The starting design is a 94-residue helical minibinder, modelled against DNA topoisomerase I from Bacillota, possibly a single domain of that enzyme. All structures and outcomes described here are computed predictions, and none comes from an experiment.

Target sequence: MEKIEIKDEPAGEDCEVCGSPMVIKMGRYGKFMACSNFPDCRNTKAIVKSIGVKCPKCNDGDVVERKSKKNRVFYGCSKYPECDFISWDKPIGRDCPKCNQYLVENKKGKTTQVICSNCDYKEAAQNNIFIS

Starting binder sequence: SRRFLNEMKRRVIRRYERPRRRFIRIVRREGVDVNDERDIDRFMRRIRGEIDRRFDRLLERVFDELGVHRDEYYFRMMNMLYWELFEDIRRLNQ

The two are predicted to dock like this:
């Protein structure tokens, strides 16, 4: 009797628990990384999208893009749950000159504004303009 | 933490045993071709509603026990549970 298998896509990294290659699987809620040594190793990882910014709360982890159960994008720390930083707006990696809290992007329609996460500090809005 | 995530997985896998036995019984009764991963995938998609309801219920209990209600754990555990069930069905040929 012939076996029919769906080939797994390599994830490009090794399992941090057992050293076996990680593979990309399609789960109920999208792609994730799974250890190829299952069931001997049940390690899984989310496919993490770093935005290139250090965590404003712990300054040790990276800020990563995540999705809520309602499919809304938010930003958290890579060291969760040890660091519970969460932001619904995208941190930009700079601090507010008025209060030293982190700055975020705030998108309103066609414009993106940089605002403080804590106080009323704002920077000038930038438009997406084609330059010929 | 790694310790916290491992405890969560342990509790989830413990509660997964009863749903696992139920779904395997259905697989056998309906004659799913466990040697054809496409047939396993079609089966799981067909009963997705029942799988979701049972996995949601067990996750809700584990999250309540641990005091955690964060969506990122939900998605991670659901992906893991679907993978566990797929692999348990596939390994019935062994």
């Amino acid at each position: 009797m012939e076996k029919i298998e769906i080939k797994d896509e390599p994830a490009g990294e090794d399992c941090e628990v057992c050293g076996s290659p990680m593979v990309i699987k399609m789960g109920r809620y999208g792609k994730f990384m799974a250890c190829s040594n299952f069931p001997d190793c049940r390690n899984t990882k989310a496919i993490v999208k770093s935005i290139g910014v250090k965590c404003p709360k712990c300054n040790d982890g990276d800020v990563v893009e995540r999705k809520s159960k309602k499919n809304r994008v938010f930003y958290g720390c890579s060291k969760y749950p040890e660091c519970d930083f969460i932001s619904w707006d995208k941190p930009i990696g700079r601090d507010c000159p008025k209060c030293n809290q982190y700055l975020v992007e705030n998108k309103k329609g066609k414009t993106t504004q940089v605002i403080c996460s804590n106080c009323d500090y704002k920077e000038a809005a930038q438009n997406n303009i084609f330059i010929s | 933490s790694r310790r916290f995530l491992n405890e969560m997985k342990r509790r989830v896998i413990r509660r997964y045993e009863r749903p696992r036995r139920r779904f395997i019984r259905i697989v056998r009764r309906e004659g799913v071709d466990v040697n054809d991963e496409r047939d396993i995938d079609r089966f799981m998609r067909r009963i997705r509603g029942e799988i979701d309801r049972r996995f949601d219920r067990l996750l809700e209990r584990v999250f309540d026990e641990l005091g955690v209600h964060r969506d990122e754990y939900y998605f991670r555990m659901m992906n893991m549970l679907y993978w566990e069930l797929f692999e348990d069905i596939r390994r019935l040929n062994q």

The binder lays its third helix across the target. Near the beginning of that helix, E72 meets target R66 and Y80. In the middle, Y74, F75, M78, N79 and Y82 gather around a target loop bearing R28 and Y29, and toward the end, W83, E84 and E87 rest against target F38. The second helix reaches target R28 through R48 and D52, while binder residues 35 to 38 lie along the target's N-terminus.

Problem: Does the N79S mutant show enhanced predicted affinity over the starting design?

Solution: No, predicted affinity is diminished. Binder N79, midway along helix 3, sits against target G27 and F32 and hydrogen-bonds to the backbone of R28 and Y29. Serine may be too short to make the same bonds, although the mutant cannot be placed reliably enough to tell.

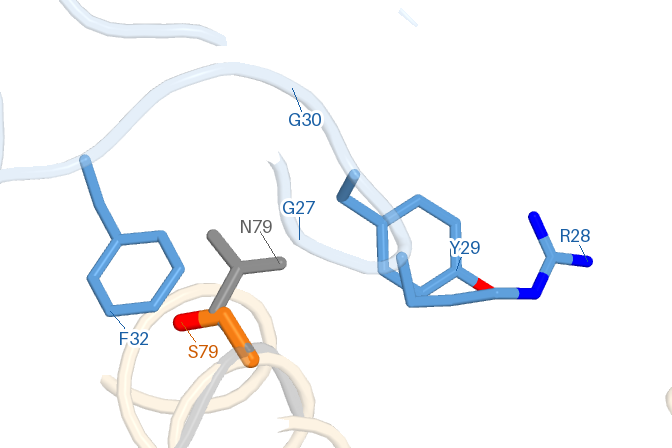
N79S laid onto the earlier design's pose, with the old side chain in gray, the new one in orange, and target G27, R28, Y29, G30 and F32 in blue. In every panel, a dashed line is a polar contact in that particular model; the text counts only contacts that most of the models share.

Problem: After D36W, is the binder expected to bind more or less avidly?

Solution: Less avidly, the prediction suggests. D36 lies in a binder loop and touches target I4. Tryptophan removes a charge and adds considerable bulk, which may unsettle the loop, but there is no trustworthy model of the complex to confirm this.

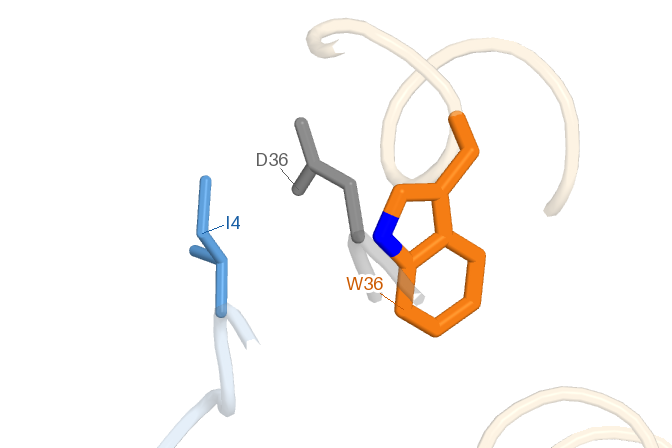
D36W laid onto the earlier design's pose, beside target I4.

Problem: Is there any predicted binding benefit from N35I together with E72M?

Solution: None, the pair is a predicted liability. Binder loop residue N35 touches target M1 and shares a backbone hydrogen bond with I4, while binder E72 forms a salt bridge with target R66. Both become hydrophobic. The mutant's placement is uncertain, and the blame cannot be assigned to either mutation alone.

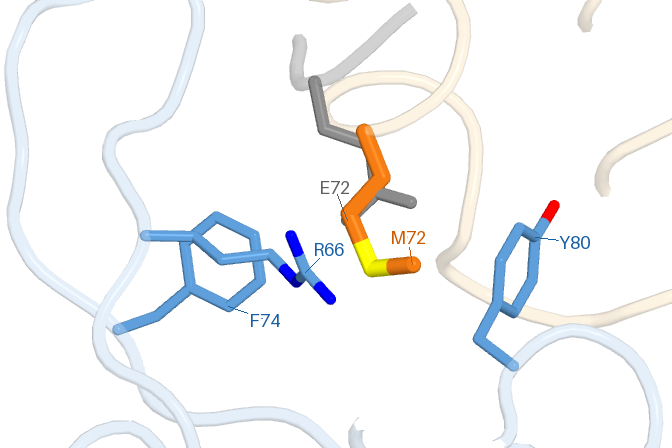
E72M with target R66, F74 and Y80.

Problem: The claim is that M78D makes a better predicted binder than the starting design. Agree or disagree?

Solution: Disagree, it is predicted to bind worse. M78 on helix 3 leans against target Y29. A short, charged aspartate is probably a poor substitute for methionine beside an aromatic ring, though no dependable bound structure emerges for this mutant.

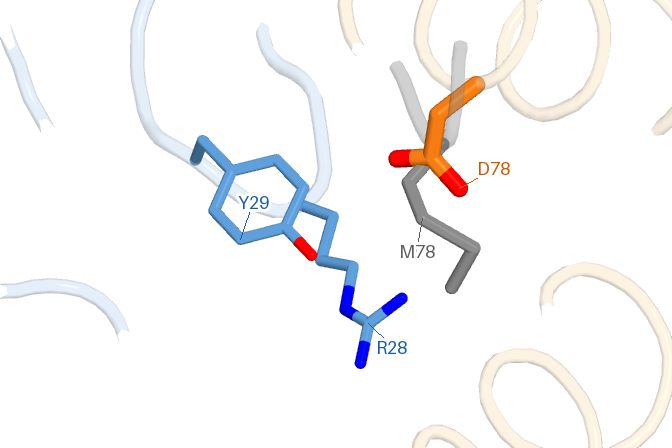
M78D with target R28 and Y29.

Problem: Does the D52Y mutant show enhanced affinity in the model?

Solution: No, modelled affinity is diminished. D52 on helix 2 forms a salt bridge with target R28, which a neutral tyrosine cannot reproduce. That is a plausible cause, but where the mutant sits is unresolved.

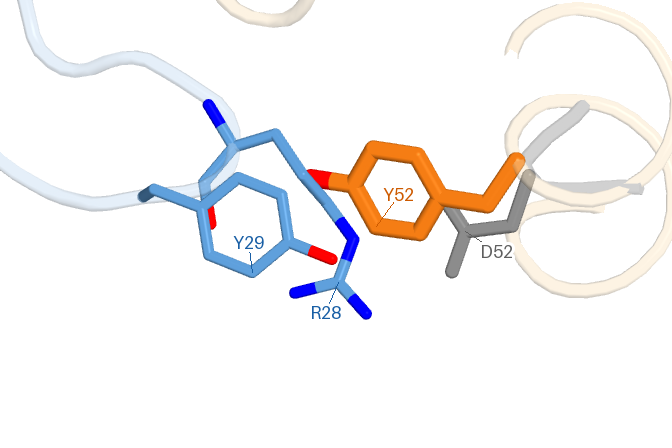
D52Y laid onto the earlier design's pose, near target R28 and Y29.

Problem: After N35F, is the target predicted to be held more or less avidly?

Solution: Apparently neither, as predicted binding looks unchanged. The binder's loop residue now touches target K3 in place of M1 and keeps its backbone hydrogen bond with I4, a bond that needs no particular side chain. Elsewhere, binder R2 pairs with target E16 and binder I13 meets target R42, to no clear advantage. The starting design remains the best design so far.

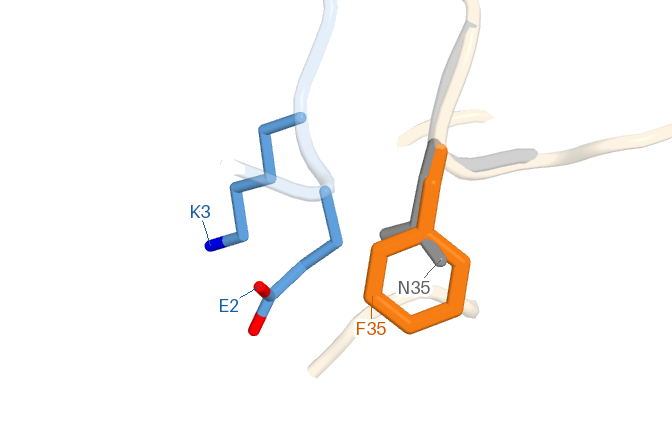
N35F near target E2 and K3, with the old binder laid onto the new pose.

Problem: Does any computed binding benefit come from E72Y?

Solution: Yes, a predicted benefit. At the beginning of helix 3, tyrosine gives up the salt bridge with target R66 but still lies against R66 and Y80. It also reaches target F74 and hydrogen-bonds to the backbone of F85, which suggests that this partly aromatic site values a ring with a polar tip over a charge.

Other contacts shift too: binder F4 meets target P81 and binder D56 pairs with target K69, while binder R70 stops resting on target Y80. E72Y is carried forward.

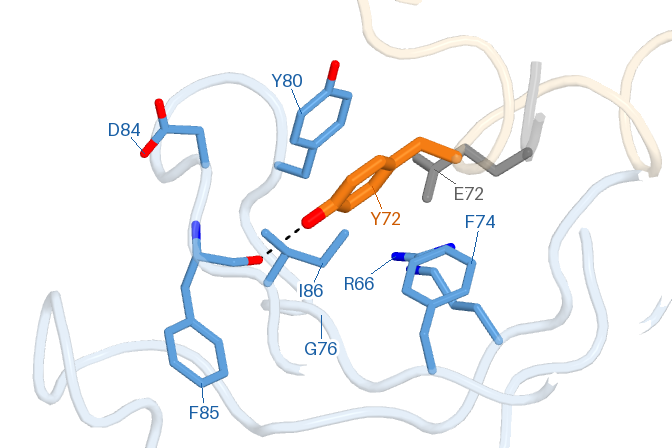
E72Y among target R66, F74, G76, Y80, F85 and I86.

Problem: Adding F75Q is claimed to improve predicted binding over the best design so far. Agree or disagree?

Solution: Agree, it is predicted to bind far better. F75 on helix 3 lies against target Y29, K67, S68 and K69, a largely polar patch. Glutamine stays in touch with Y29 and K67 and adds hydrogen bonds to target N71 and the backbone of S68. Its amide seems to satisfy groups that phenylalanine can only cover.

Nearby, binder Y72 moves its hydrogen bond from the backbone of target F85 to that of C77, and binder H69 and Y72 both reach target I86. The best design so far now carries E72Y and F75Q.

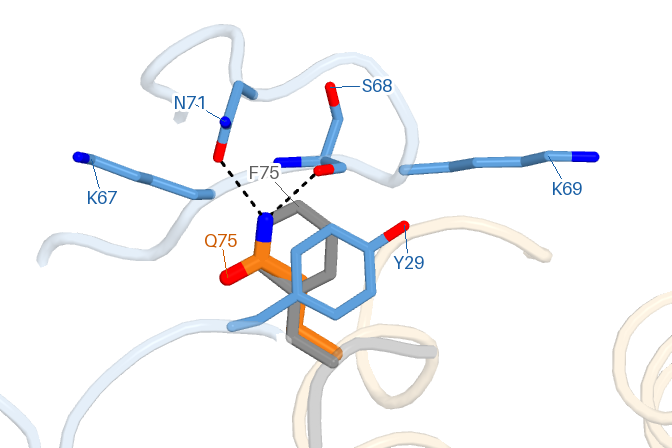
F75Q with target Y29, K67, S68, K69 and N71.

Problem: Does the mutant with R38K and N79Y show enhanced predicted affinity over the best design so far?

Solution: No, predicted affinity is greatly diminished, and no reliable placement is found. R38 on helix 2 only grazes target I4, whereas binder N79 nestles against target G27, Y29 and F32 and bonds to the loop's backbone. A bulky ring at 79 is the likelier culprit, but this mutant does not separate the two mutations.

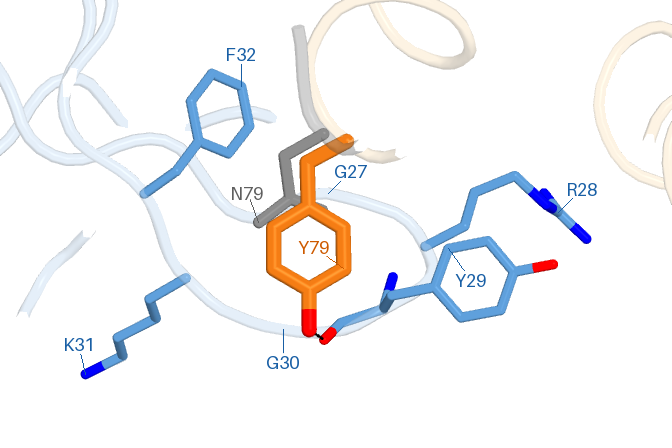
N79Y with the target stretch from G27 to F32.

Problem: After R76D, does the modelled binder bind more or less avidly?

Solution: Neither, apparently, for modelled binding stays about level. R76 on helix 3 hydrogen-bonds to the backbone of target T44 and touches K45 and A46. Aspartate keeps only the A46 contact but forms a salt bridge with target R66, and binder D88 gains one with target R42. The gains and losses may cancel, and R76D is not kept.

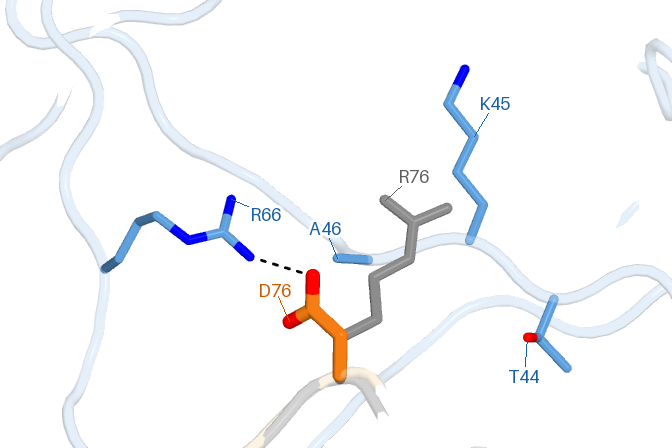
R76D with target T44, K45, A46 and R66.

Problem: Is any binding benefit expected from Y82D?

Solution: None, it is a large predicted liability. Y82 on helix 3 rests against target R28, and aspartate scarcely reaches that residue. Although the charges are opposite, no salt bridge forms between them. The broad contact a ring can offer arginine appears to be worth more here than a charge on a short side chain.

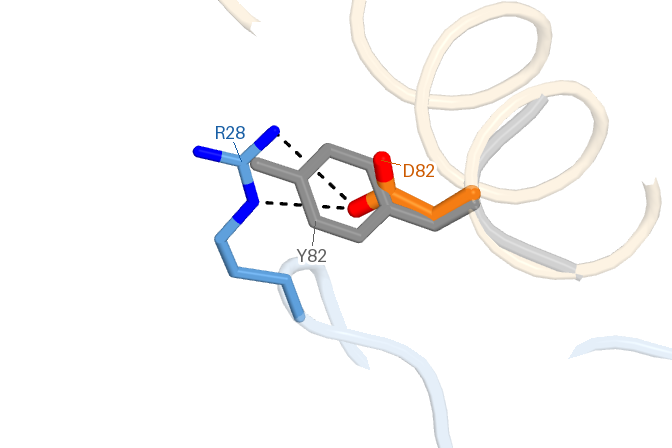
Y82D beside target R28.

Problem: Suppose Y72D with Q75E is said to give a better predicted binder than the best design so far. Agree or disagree?

Solution: Disagree, its predicted binding is far worse. Aspartate at binder position 72 restores a salt bridge with target R66 but loses touch with G76, I86 and the backbone of C77. Glutamate at 75 retains only target Y29, losing the K67 contact and the hydrogen bonds to S68 and N71. Unlike glutamine, its charged side chain cannot donate a hydrogen bond. Either mutation, or both, could account for the fall.

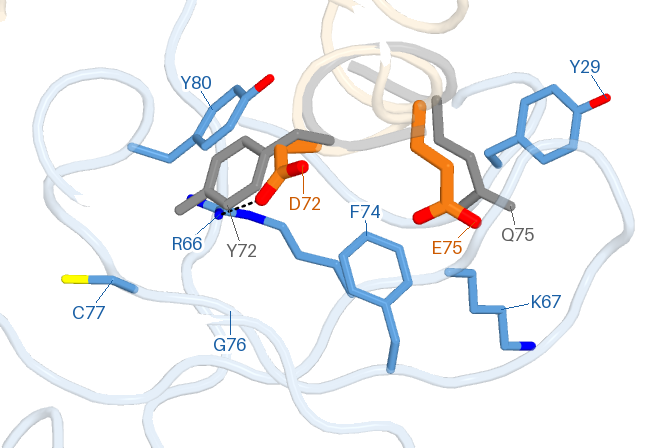
Y72D and Q75E with target Y29, R66, K67, F74, G76, C77 and Y80.

Problem: Does the Y74E mutant show enhanced computed affinity?

Solution: No, computed affinity is sharply diminished. Binder Y74, on helix 3, spans target Y29 and K69. Glutamate makes a salt bridge with K69 but lets go of Y29, and binder Y72 loses its contacts with target G76 and C77. The ring at 74 may therefore help seat this whole end of the helix.

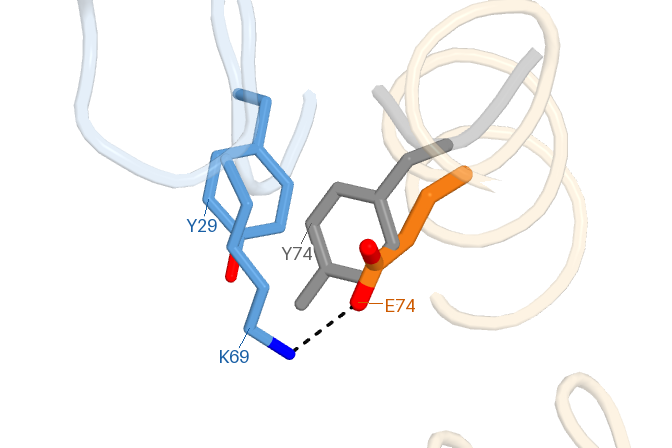
Y74E with target Y29 and K69.

Problem: After R76Q and E84M, is the binder predicted to bind more or less avidly?

Solution: More avidly, it seems from the prediction. Both positions are on helix 3. Glutamine at 76 gives up target T44 and K45, keeps A46 and hydrogen-bonds to R66, removing a positive charge from a basic neighborhood. Methionine at 84 stays against target F38 and trades a salt bridge with R42 for nonpolar contact with it.

Binder I13 and W83 also close in on target R42, and binder V68 meets target P81. Neither mutation is tested alone, so the credit belongs to the pair, and both join E72Y and F75Q in the best design so far.

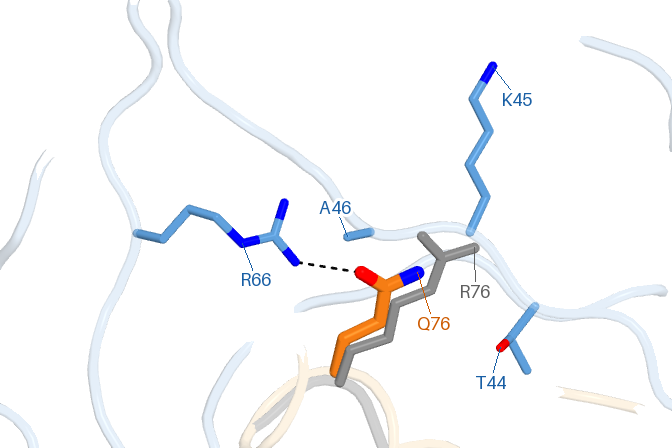
R76Q with target T44, K45, A46 and R66.

Problem: Is there any predicted binding benefit from adding N79Y by itself?

Solution: None, the model makes it a severe liability. Binder N79 now hydrogen-bonds to the backbone of target R28, Y29 and G30 while touching G27 and F32. Tyrosine loses those bonds and touches only Y29. Binder Y74 and Y82 also part from target Y29 and R28, as though the ring pushes the loop away. With serine also faring poorly earlier, the site appears to need both the size and the amide of asparagine.

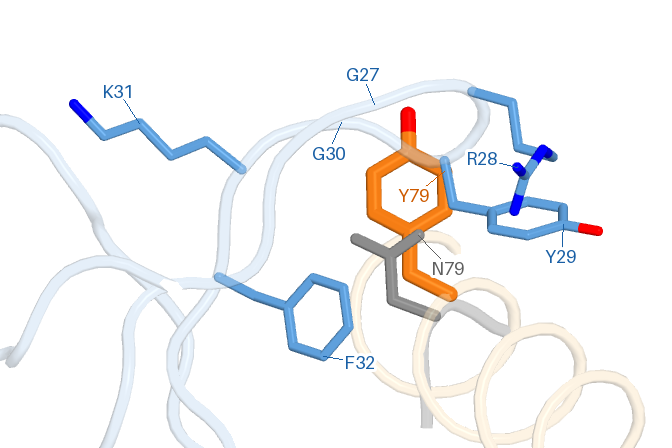
N79Y with target G27, R28, Y29, G30, K31 and F32.

Problem: The claim is that the D88E mutant is a better predicted binder than the best design so far. Agree or disagree?

Solution: Disagree, it is predicted to be about equal. Near the end of helix 3, D88 forms a salt bridge with target R42, while the longer glutamate lies against target F38 instead. The exchange looks even, and D88 stays.

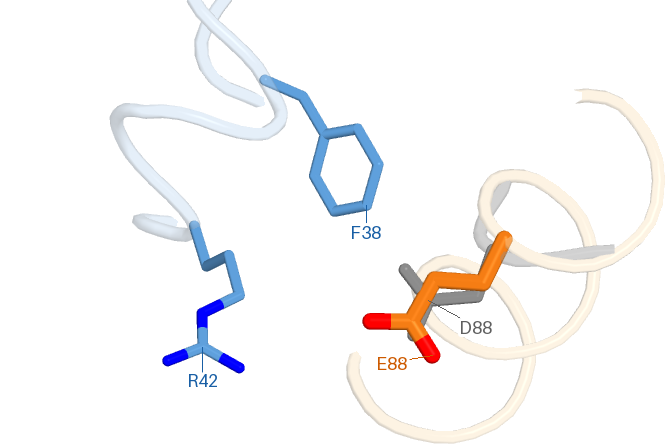
D88E with target F38 and R42.

Problem: Do R48Y and E87L together enhance predicted affinity?

Solution: No, predicted affinity is comparable. Tyrosine at 48, on helix 2, keeps contact with target R28 and removes a positive charge beside it. Leucine at 87, on helix 3, forfeits a salt bridge with target K25 but touches P39 as well as F38. The mutations may offset each other or may each matter little, and neither is kept.

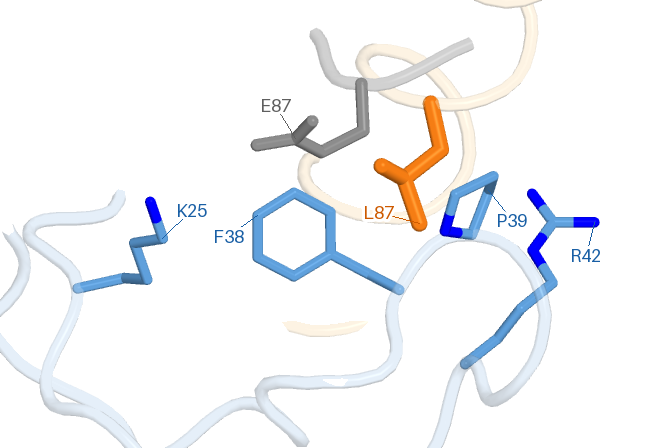
E87L with target K25, F38, P39 and R42.

Problem: After H69E, is binding expected to be more or less avid?

Solution: Apparently neither, with expected binding much the same. In the binder loop before helix 3, histidine and glutamate alike touch target I86 and hydrogen-bond through their backbone to target Y80. That reliance on the backbone probably explains the tolerance. H69 stays.

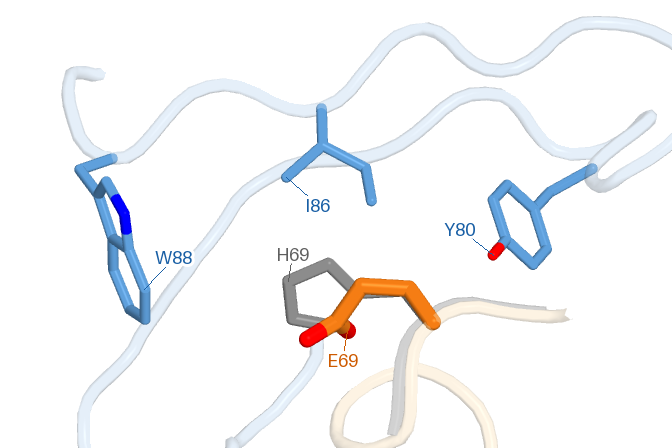
H69E with target Y80, I86 and W88.

Problem: Does any modelled binding benefit follow from R48E with H69D?

Solution: No benefit and no harm are predicted. Glutamate at binder position 48 replaces a like-charge encounter with target R28 by a salt bridge, and aspartate at 69 preserves the contacts with target Y80 and I86. The contacts do not explain why the better charge pairing earns nothing, and the pair is not kept.

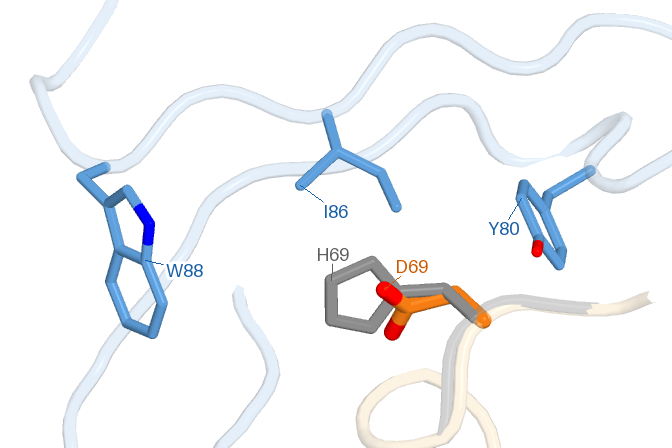
H69D with target Y80, I86 and W88.

The best design overall carries E72Y, F75Q, R76Q and E84M, all on helix 3. It is predicted to bind far better than the starting design, and its interface is modelled with confidence.

Final binder sequence: SRRFLNEMKRRVIRRYERPRRRFIRIVRREGVDVNDERDIDRFMRRIRGEIDRRFDRLLERVFDELGVHRDYYYQQMMNMLYWMLFEDIRRLNQ

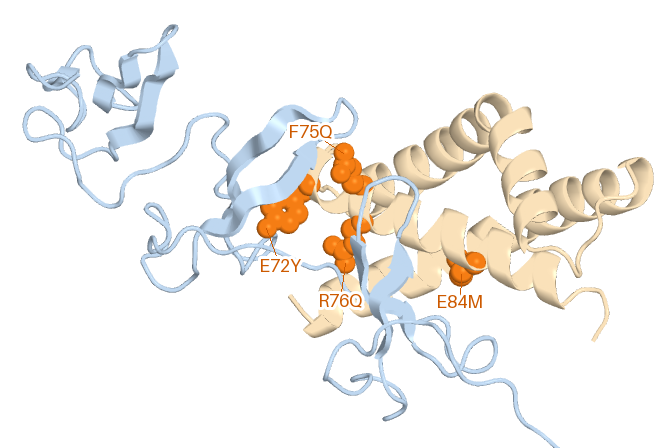
The whole final complex, with the target in pale blue, the binder in pale orange and the side chains that differ from the start as orange spheres.

The predictions favor a binder whose third helix carries the interface with well-placed rings and neutral amides. They prefer tyrosine at 72, among target R66, F74, Y80 and I86, and glutamine at 75, where it can bond to target S68 and N71. Around the target's R28 and Y29 loop, they favor asparagine at 79 to engage the backbone, flanked by tyrosines at 74 and 82 and methionine at 78, with aspartate at 52 contributing from helix 2. Glutamine at 76 and methionine at 84 are favored as a pair. Binder W83 lies broadly against the surface around target F32 and F38, though no mutant tests it.

The predictions argue against adding acids simply because the target is rich in lysine and arginine. Acids at binder positions 74, 78 or 82, or at 72 and 75 together, weaken predicted binding, sometimes despite a new salt bridge. Serine or tyrosine at 79, tyrosine at 52 and tryptophan at 36 are also disfavored. Positions 48, 69, 87 and 88 accept the mutations tried, some of them only in pairs, without a predicted gain. In these models, the center of the interface rewards a close fit and satisfied hydrogen bonds more than opposite charge alone.